Biochemist: Which surface of the target does this binder cover? The target is the bacterial hydrogenase assembly protein HupF, and the binder is a nanobody.

Target sequence: MCLAVPGKIISITGEDPLMRSGKVSFGGVLKNVSLAYVPQAKVGDYAIIHVGFAISLIDEEEAQQTLDDLKKLAS

Starting nanobody: QVQLVESGGGLVQAGGSLRLSCAASGSISSIPGSGWYRQAPGKQRELVATITSRGITTYADSVKGRFTISRDNAKNTVYLQMNSLKPEDTAVYYCRHAIPRGSSPEDYWGQGTQVTVSS

Structural biologist: It covers a patch of loops and strands. The target's D16, P17, L18 and M19 form one loop segment, A36, Y37 and P39 form another, and S34 and F53 lie on strands. Numbering is sequential along each chain, with no antibody scheme. Every structure and binding outcome here is a prediction, and nothing is measured.

Biochemist: Do P105F and D107K, both in the nanobody's CDR3, weaken the interaction?

Structural biologist: Yes, the predicted interaction is weaker. Originally, P105 rests against the target's M19, S34 and F53, and D107 against M19. The new design has no reliable placement, so its contacts are unknown. Losing proline's rigidity or reversing the charge could each be responsible. The starting design stays.

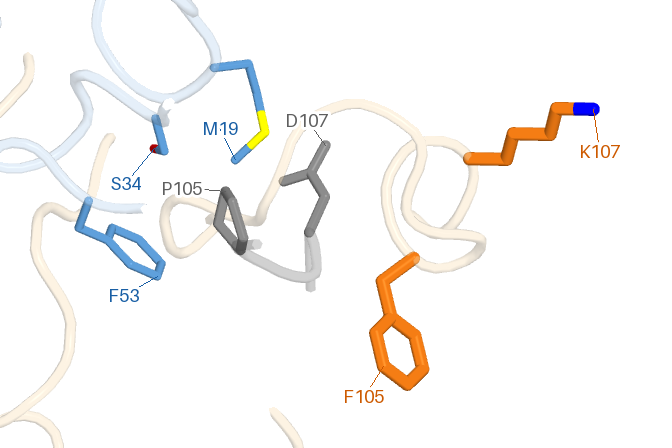
P105F and D107K near the target's M19, S34 and F53, with old side chains gray, new ones orange and target residues blue. Each close-up shows one of several predicted models, with close polar atoms joined by dashes; a bond that most other predictions lack is treated as absent in the text.

Biochemist: What happens to affinity with I56A in CDR2 and P105Y?

Structural biologist: Predicted affinity falls. The binder's I56 only grazes the target's P39 and Q40, while P105 has substantial contacts. The new arrangement is uncertain, but another aromatic replacement in a weaker design suggests that the compact proline suits its spot beside the target's M19.

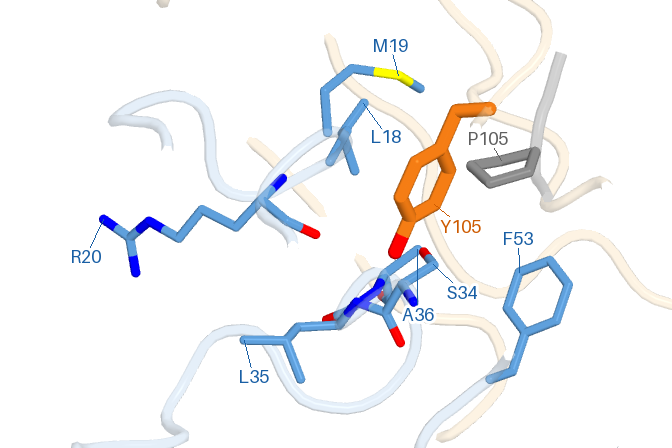
P105Y amid the target's L18, M19, S34 and F53.

Biochemist: Do T50Y and T52I, in CDR2, raise, lower or preserve binding?

Structural biologist: They lower it in the prediction. The binder's T50 lies against the target's P17 and L18, and T52 against P39. No dependable pose emerges for the pair. Tyrosine may be too large for a place that threonine already fills, though isoleucine could share the blame.

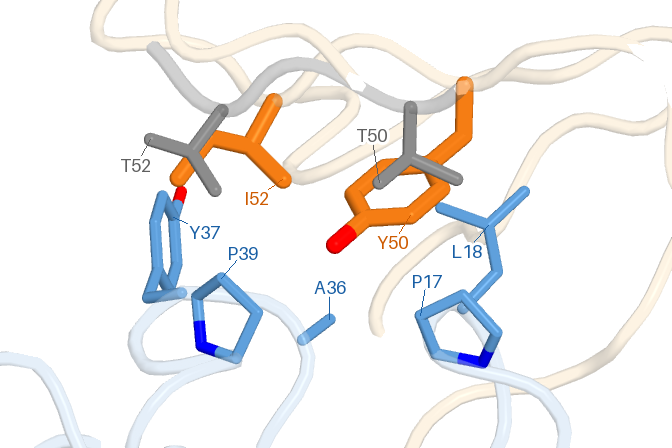
T50Y and T52I beside the target's P17, L18 and P39.

Biochemist: Do T50L and D107W reduce the binder's affinity?

Structural biologist: Yes, they are predicted to reduce it. Leucine might seem a natural partner for the target's P17 and L18, and tryptophan for M19, yet the model cannot place this design with confidence. Matching hydrophobic groups may be of little use if the larger side chains lack room.

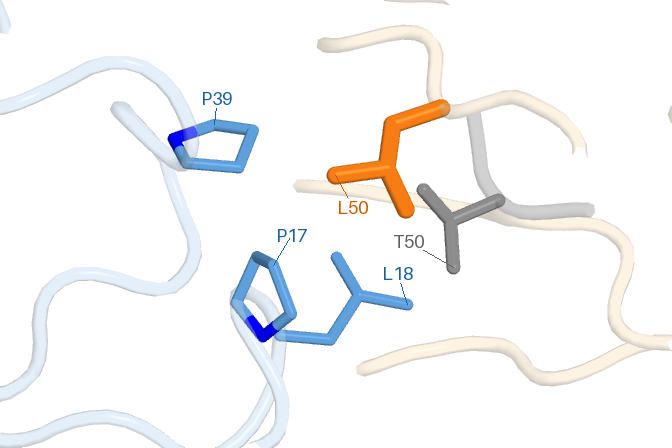
T50L near the target's P17, L18 and P39.

Biochemist: Is the interaction weakened by R96K and D107E in CDR3?

Structural biologist: No, the modelled interaction tightens. Like the arginine, K96 forms a salt bridge with the target's D16 and touches L18. E107 keeps the contact with M19 but brings its negative charge close to D16, which would normally be unfavorable. These contacts don't explain the gain. Both substitutions carry forward in the best design so far.

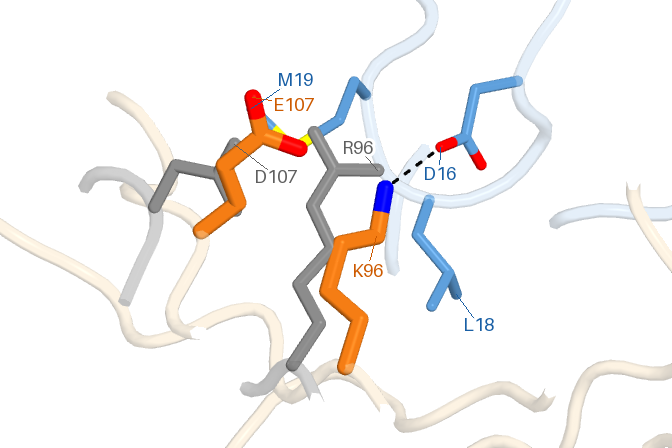
R96K and D107E with the target's D16, L18 and M19.

Biochemist: How does affinity respond to T52I with P105N?

Structural biologist: It is expected to fall. In the best design so far, T52 touches the target's Y37 and P39, and P105 still meets M19, S34 and F53. The variant's pose is unresolved. Asparagine is small, so bulk alone seems unlikely to explain the trouble at 105. Proline's backbone constraint may matter, although T52I also appears in an earlier weaker design.

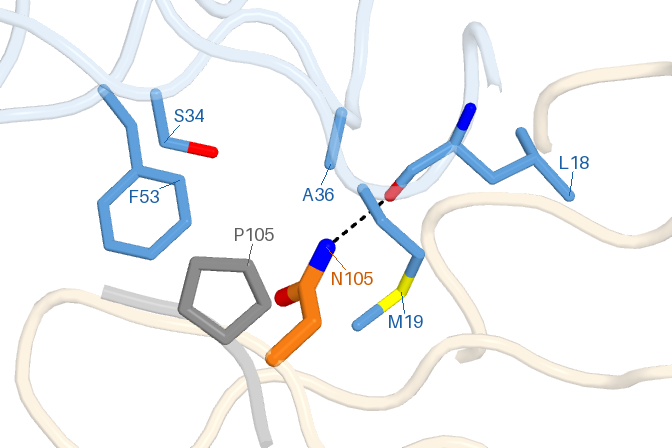
P105N near the target's M19, S34 and F53.

Biochemist: Which way does binding go with G33A in CDR1 and A98Y in CDR3?

Structural biologist: Sharply down, according to the prediction. Both original residues just brush the target's L18, and the enlarged pair gives no trustworthy pose. A light contact need not mean spare room: the tyrosine ring may crowd L18, or the binder's loop may need glycine's flexibility.

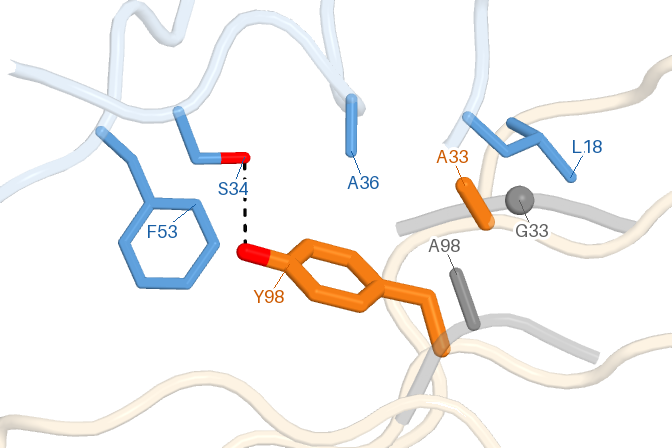
G33A and A98Y around the target's L18, with S34, A36 and F53.

Biochemist: Do I56V and K96R reduce affinity?

Structural biologist: Yes, computed affinity drops. Beforehand, I56 leans on the target's Q40 and K96 pairs with D16; afterwards, the placement is uncertain. Arginine makes that salt bridge in the starting design, so charge cannot explain the loss. Lysine may fit better alongside the binder's E107, but the valine is a second variable.

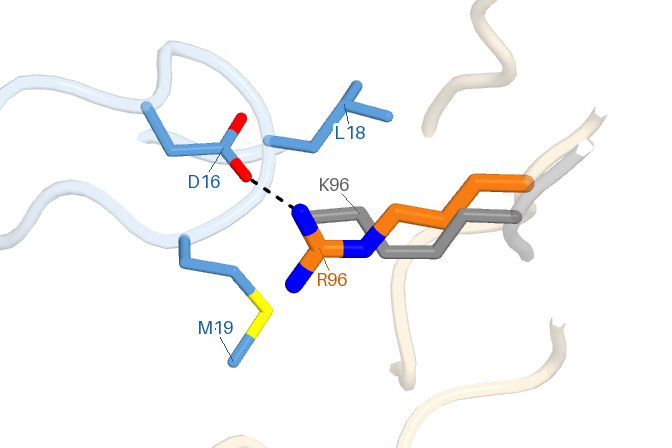
K96R beside the target's D16, L18 and M19.

Biochemist: Do P32L in CDR1 and K96H weaken the interaction?

Structural biologist: Yes, the model has it weakening, with no clear pose. The binder's P32 sits against the target's A36 and Y37, and leucine would alter both its shape and its backbone freedom. Histidine is shorter than lysine and mostly uncharged at neutral pH, so it is probably a poor partner for the target's D16.

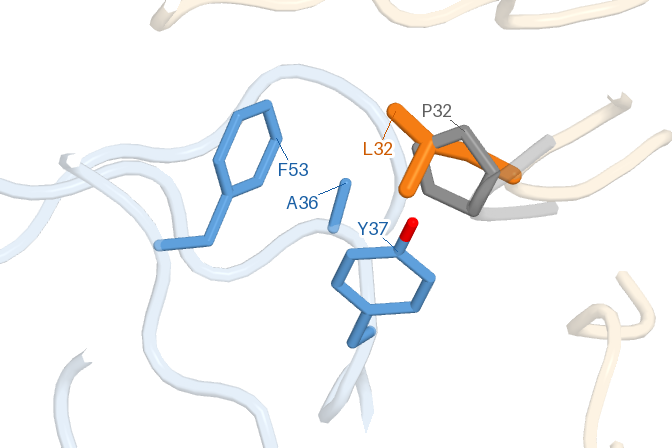
P32L near the target's A36, Y37 and F53.

Biochemist: What happens to affinity when S53T and I56V enter CDR2?

Structural biologist: Predicted affinity holds about steady. T53 makes fuller contact with the target's Y37 than serine does, while the binder's T52 loses its contact with that residue. V56 reaches the target's Q40 just as isoleucine does. Valine thus seems tolerable, which casts more suspicion on K96R in the earlier pair. Neither substitution is kept from this design.

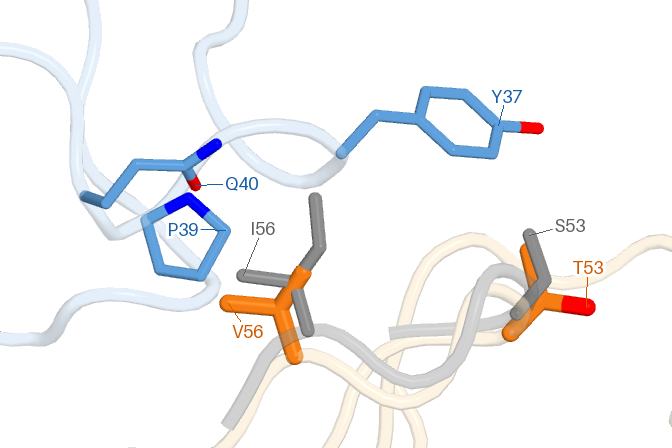
S53T and I56V with the target's Y37, P39 and Q40.

Biochemist: Do the binder substitutions S34T, in CDR1, and P100W, in CDR3, raise, lower or preserve binding?

Structural biologist: They raise predicted binding. Where P100 touches only the target's F53, W100 spreads across M19, R20, S21, S34, A36 and F53 and hydrogen-bonds to the backbone of L18. The binder's T34, like the serine, hardly reaches L18.

Nearby, the binder's A98 gains contact with the target's L18 as K96 loses it, P105 leaves the target's F53, and E107 no longer sits close to D16. The broad indole ring is the likelier source of the gain, though it is not tested alone. Both substitutions join the best design so far.

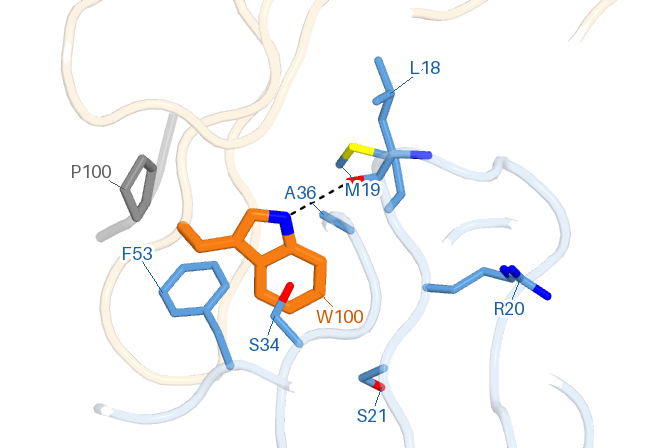
P100W among the target's L18, M19, S21, S34 and F53.

Biochemist: Does combining R54Y in CDR2 with K96Y, W100L and P105I reduce affinity?

Structural biologist: Yes, the predicted reduction is large, and the pose is undetermined. The binder's R54 had rested on the target's Y37, and P105 on M19. Tyrosine at 96 cannot form the salt bridge to the target's D16, and leucine at 100 has neither the indole's breadth nor its hydrogen-bond donor. Any of these changes could contribute.

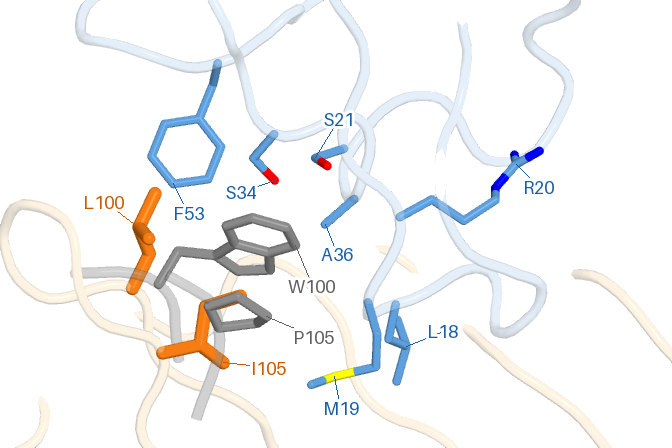
W100L and P105I near the target's L18, M19, S34 and F53.

Biochemist: Do T34A and T50R in the binder weaken the interaction?

Structural biologist: Yes, greatly, in a prediction that settles on no firm pose. T34 has only marginal contact with the target's L18, whereas T50 nestles against P17 and L18. Arginine would put a long, charged chain on that nonpolar spot. As with tyrosine and leucine, excess size is a plausible explanation.

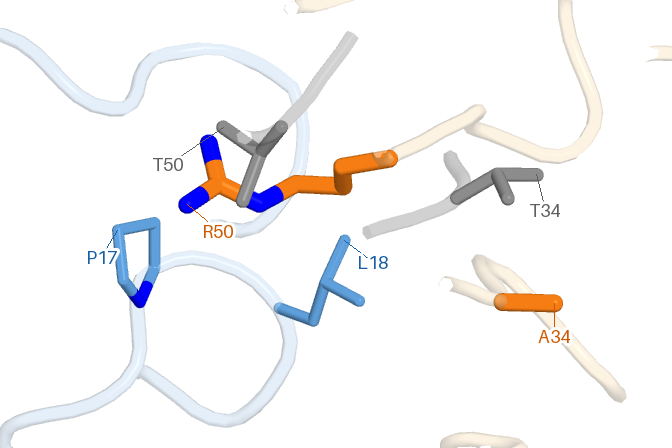
T34A and T50R beside the target's P17 and L18.

Biochemist: What happens to affinity with I31G in CDR1, S53T in CDR2, and A98V and S103D in CDR3?

Structural biologist: Predicted affinity rises substantially. V98 touches the target's M19 as well as L18, so a modest enlargement appears to fit where tyrosine may not. T53 hydrogen-bonds to the target's Y37, and D103 turns a glancing contact with N32 into a backbone hydrogen bond. G31, like isoleucine, only skims the target's Y37, and now also F53.

The binder's W100 shifts, giving up its bond to the target's L18 for one to the G52 backbone and reaching N32 and V33. I56 gains the target's Y37, while T52 and T58 lose P39. No substitution can take sole credit, especially as S53T appears earlier in a neutral pair. All four carry forward.

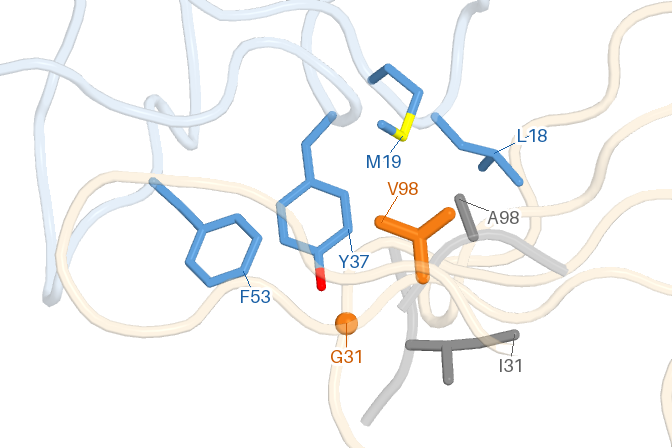
I31G and A98V with the target's L18, M19, Y37 and F53.

Biochemist: Do I51M in CDR2 and D103N raise, lower or preserve binding?

Structural biologist: They lower modelled binding steeply. Binder position 51 has little contact with the target's L18 either way. N103 loses the backbone hydrogen bond to the target's N32 and merely brushes V51 and G52. W100 loses the target's S21 and N32, and P32 loses F53, although G31 gains a backbone bond to the target's Y37. Aspartate may help position CDR3, but methionine could also disturb the binder internally.

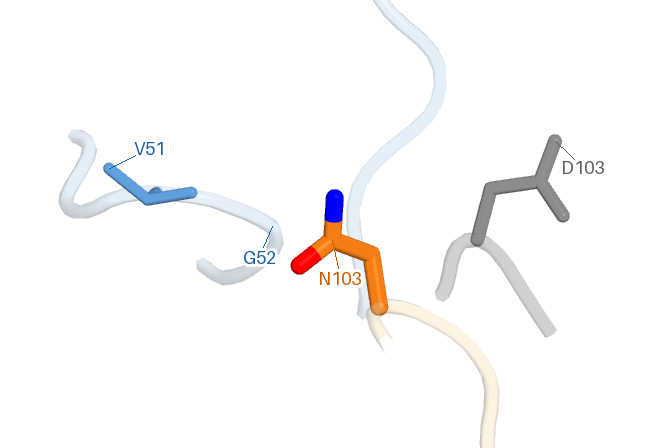
D103N near the target's V51 and G52.

Biochemist: Do G35N in CDR1 and T58V in CDR2 reduce affinity?

Structural biologist: Yes, a large drop is predicted. N35 presses on the target's L18, which glycine scarcely reaches, and V58 meets P39 and Q40 instead of P17. Other contacts appear, including W100 with the target's A36. However, T53 loses its hydrogen bond to the target's Y37, P32 loses F53, and the binder's own Y37 stops packing against D16. The binder seems to shift, so added contacts need not mean a better fit.

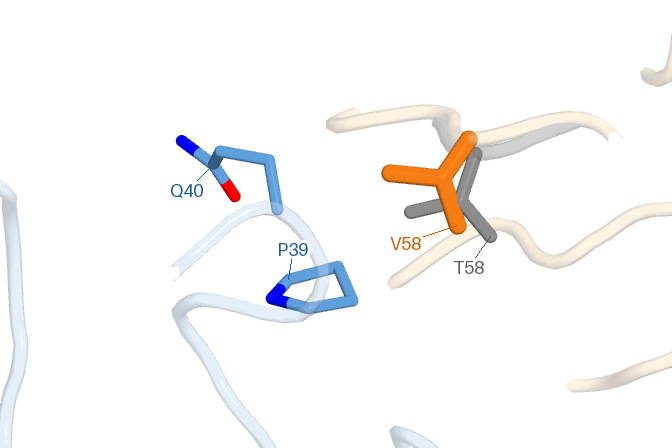
T58V beside the target's P39 and Q40.

Biochemist: Do K96R and W100R weaken the interaction?

Structural biologist: Yes, the computed interaction is weaker. R96 keeps the salt bridge to the target's D16 and adds contact with M19. R100 still lies along the target's V33, S34 and F53 and bonds to the N32 backbone, but loses S21 and G52. The binder's D103 also loses its bond to N32, and E107 its contact with M19. Arginine seems an incomplete substitute for the indole, though K96R may contribute.

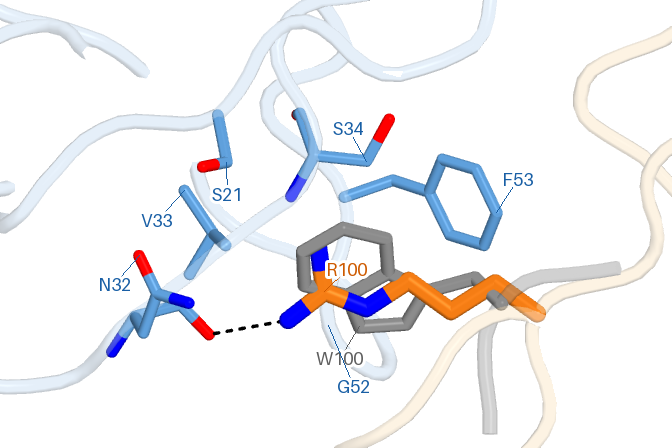
W100R against the target's N32, V33, S34 and F53.

Biochemist: What happens to affinity with G31I and W100P?

Structural biologist: Predicted affinity falls a long way, and no convincing pose remains. Both substitutions restore starting residues. G31 has only slight contact with the target's Y37 and F53, while W100 covers S21, N32, V33, S34, G52 and F53. Proline cannot span that surface or donate a hydrogen bond, which probably matters most.

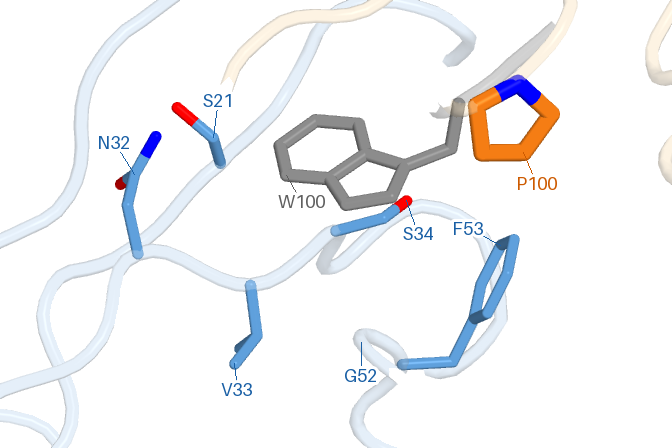
W100P near the target's S21, N32, S34, G52 and F53.

Biochemist: Which design is best overall?

Structural biologist: The one carrying I31G, S34T, S53T, R96K, A98V, P100W, S103D and D107E. It is predicted to bind far better than the starting design, with moderate confidence in its interface.

Final nanobody: QVQLVESGGGLVQAGGSLRLSCAASGSISSGPGTGWYRQAPGKQRELVATITTRGITTYADSVKGRFTISRDNAKNTVYLQMNSLKPEDTAVYYCKHVIWRGDSPEEYWGQGTQVTVSS

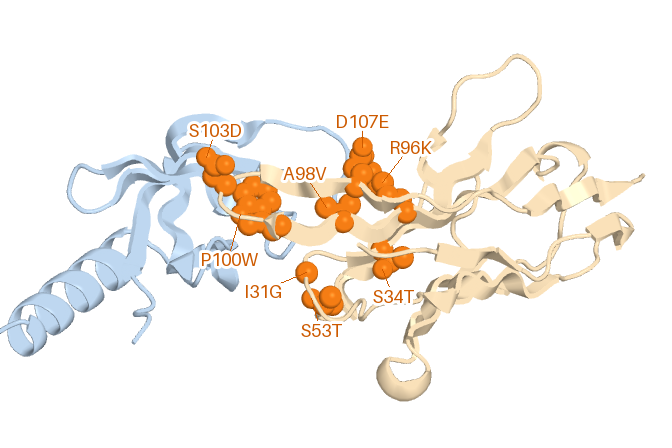
The final complex, with the target pale blue, the binder pale orange and the substituted side chains as orange spheres.

Biochemist: What does this target want from a binder?

Structural biologist: The predictions favor tryptophan at binder position 100, spread over the target's strands around S34 and F53. They favor a positive charge at 96, preferably lysine, facing the target's D16, which also hydrogen-bonds to the binder's framework Y37. Compact residues suit the target's P17, L18 and M19: threonine at 50, valine at 98 and proline at 105. The binder's P32 adds packing on the target's L18, A36 and F53, while T53 and D103 supply hydrogen bonds to the target's Y37 and N32.

They disfavor larger residues at binder positions 33, 35 and 50, an aromatic at 98, replacing P105 or W100, and removing the charge at 96. Since the substitutions come in groups, each of these preferences remains an inference.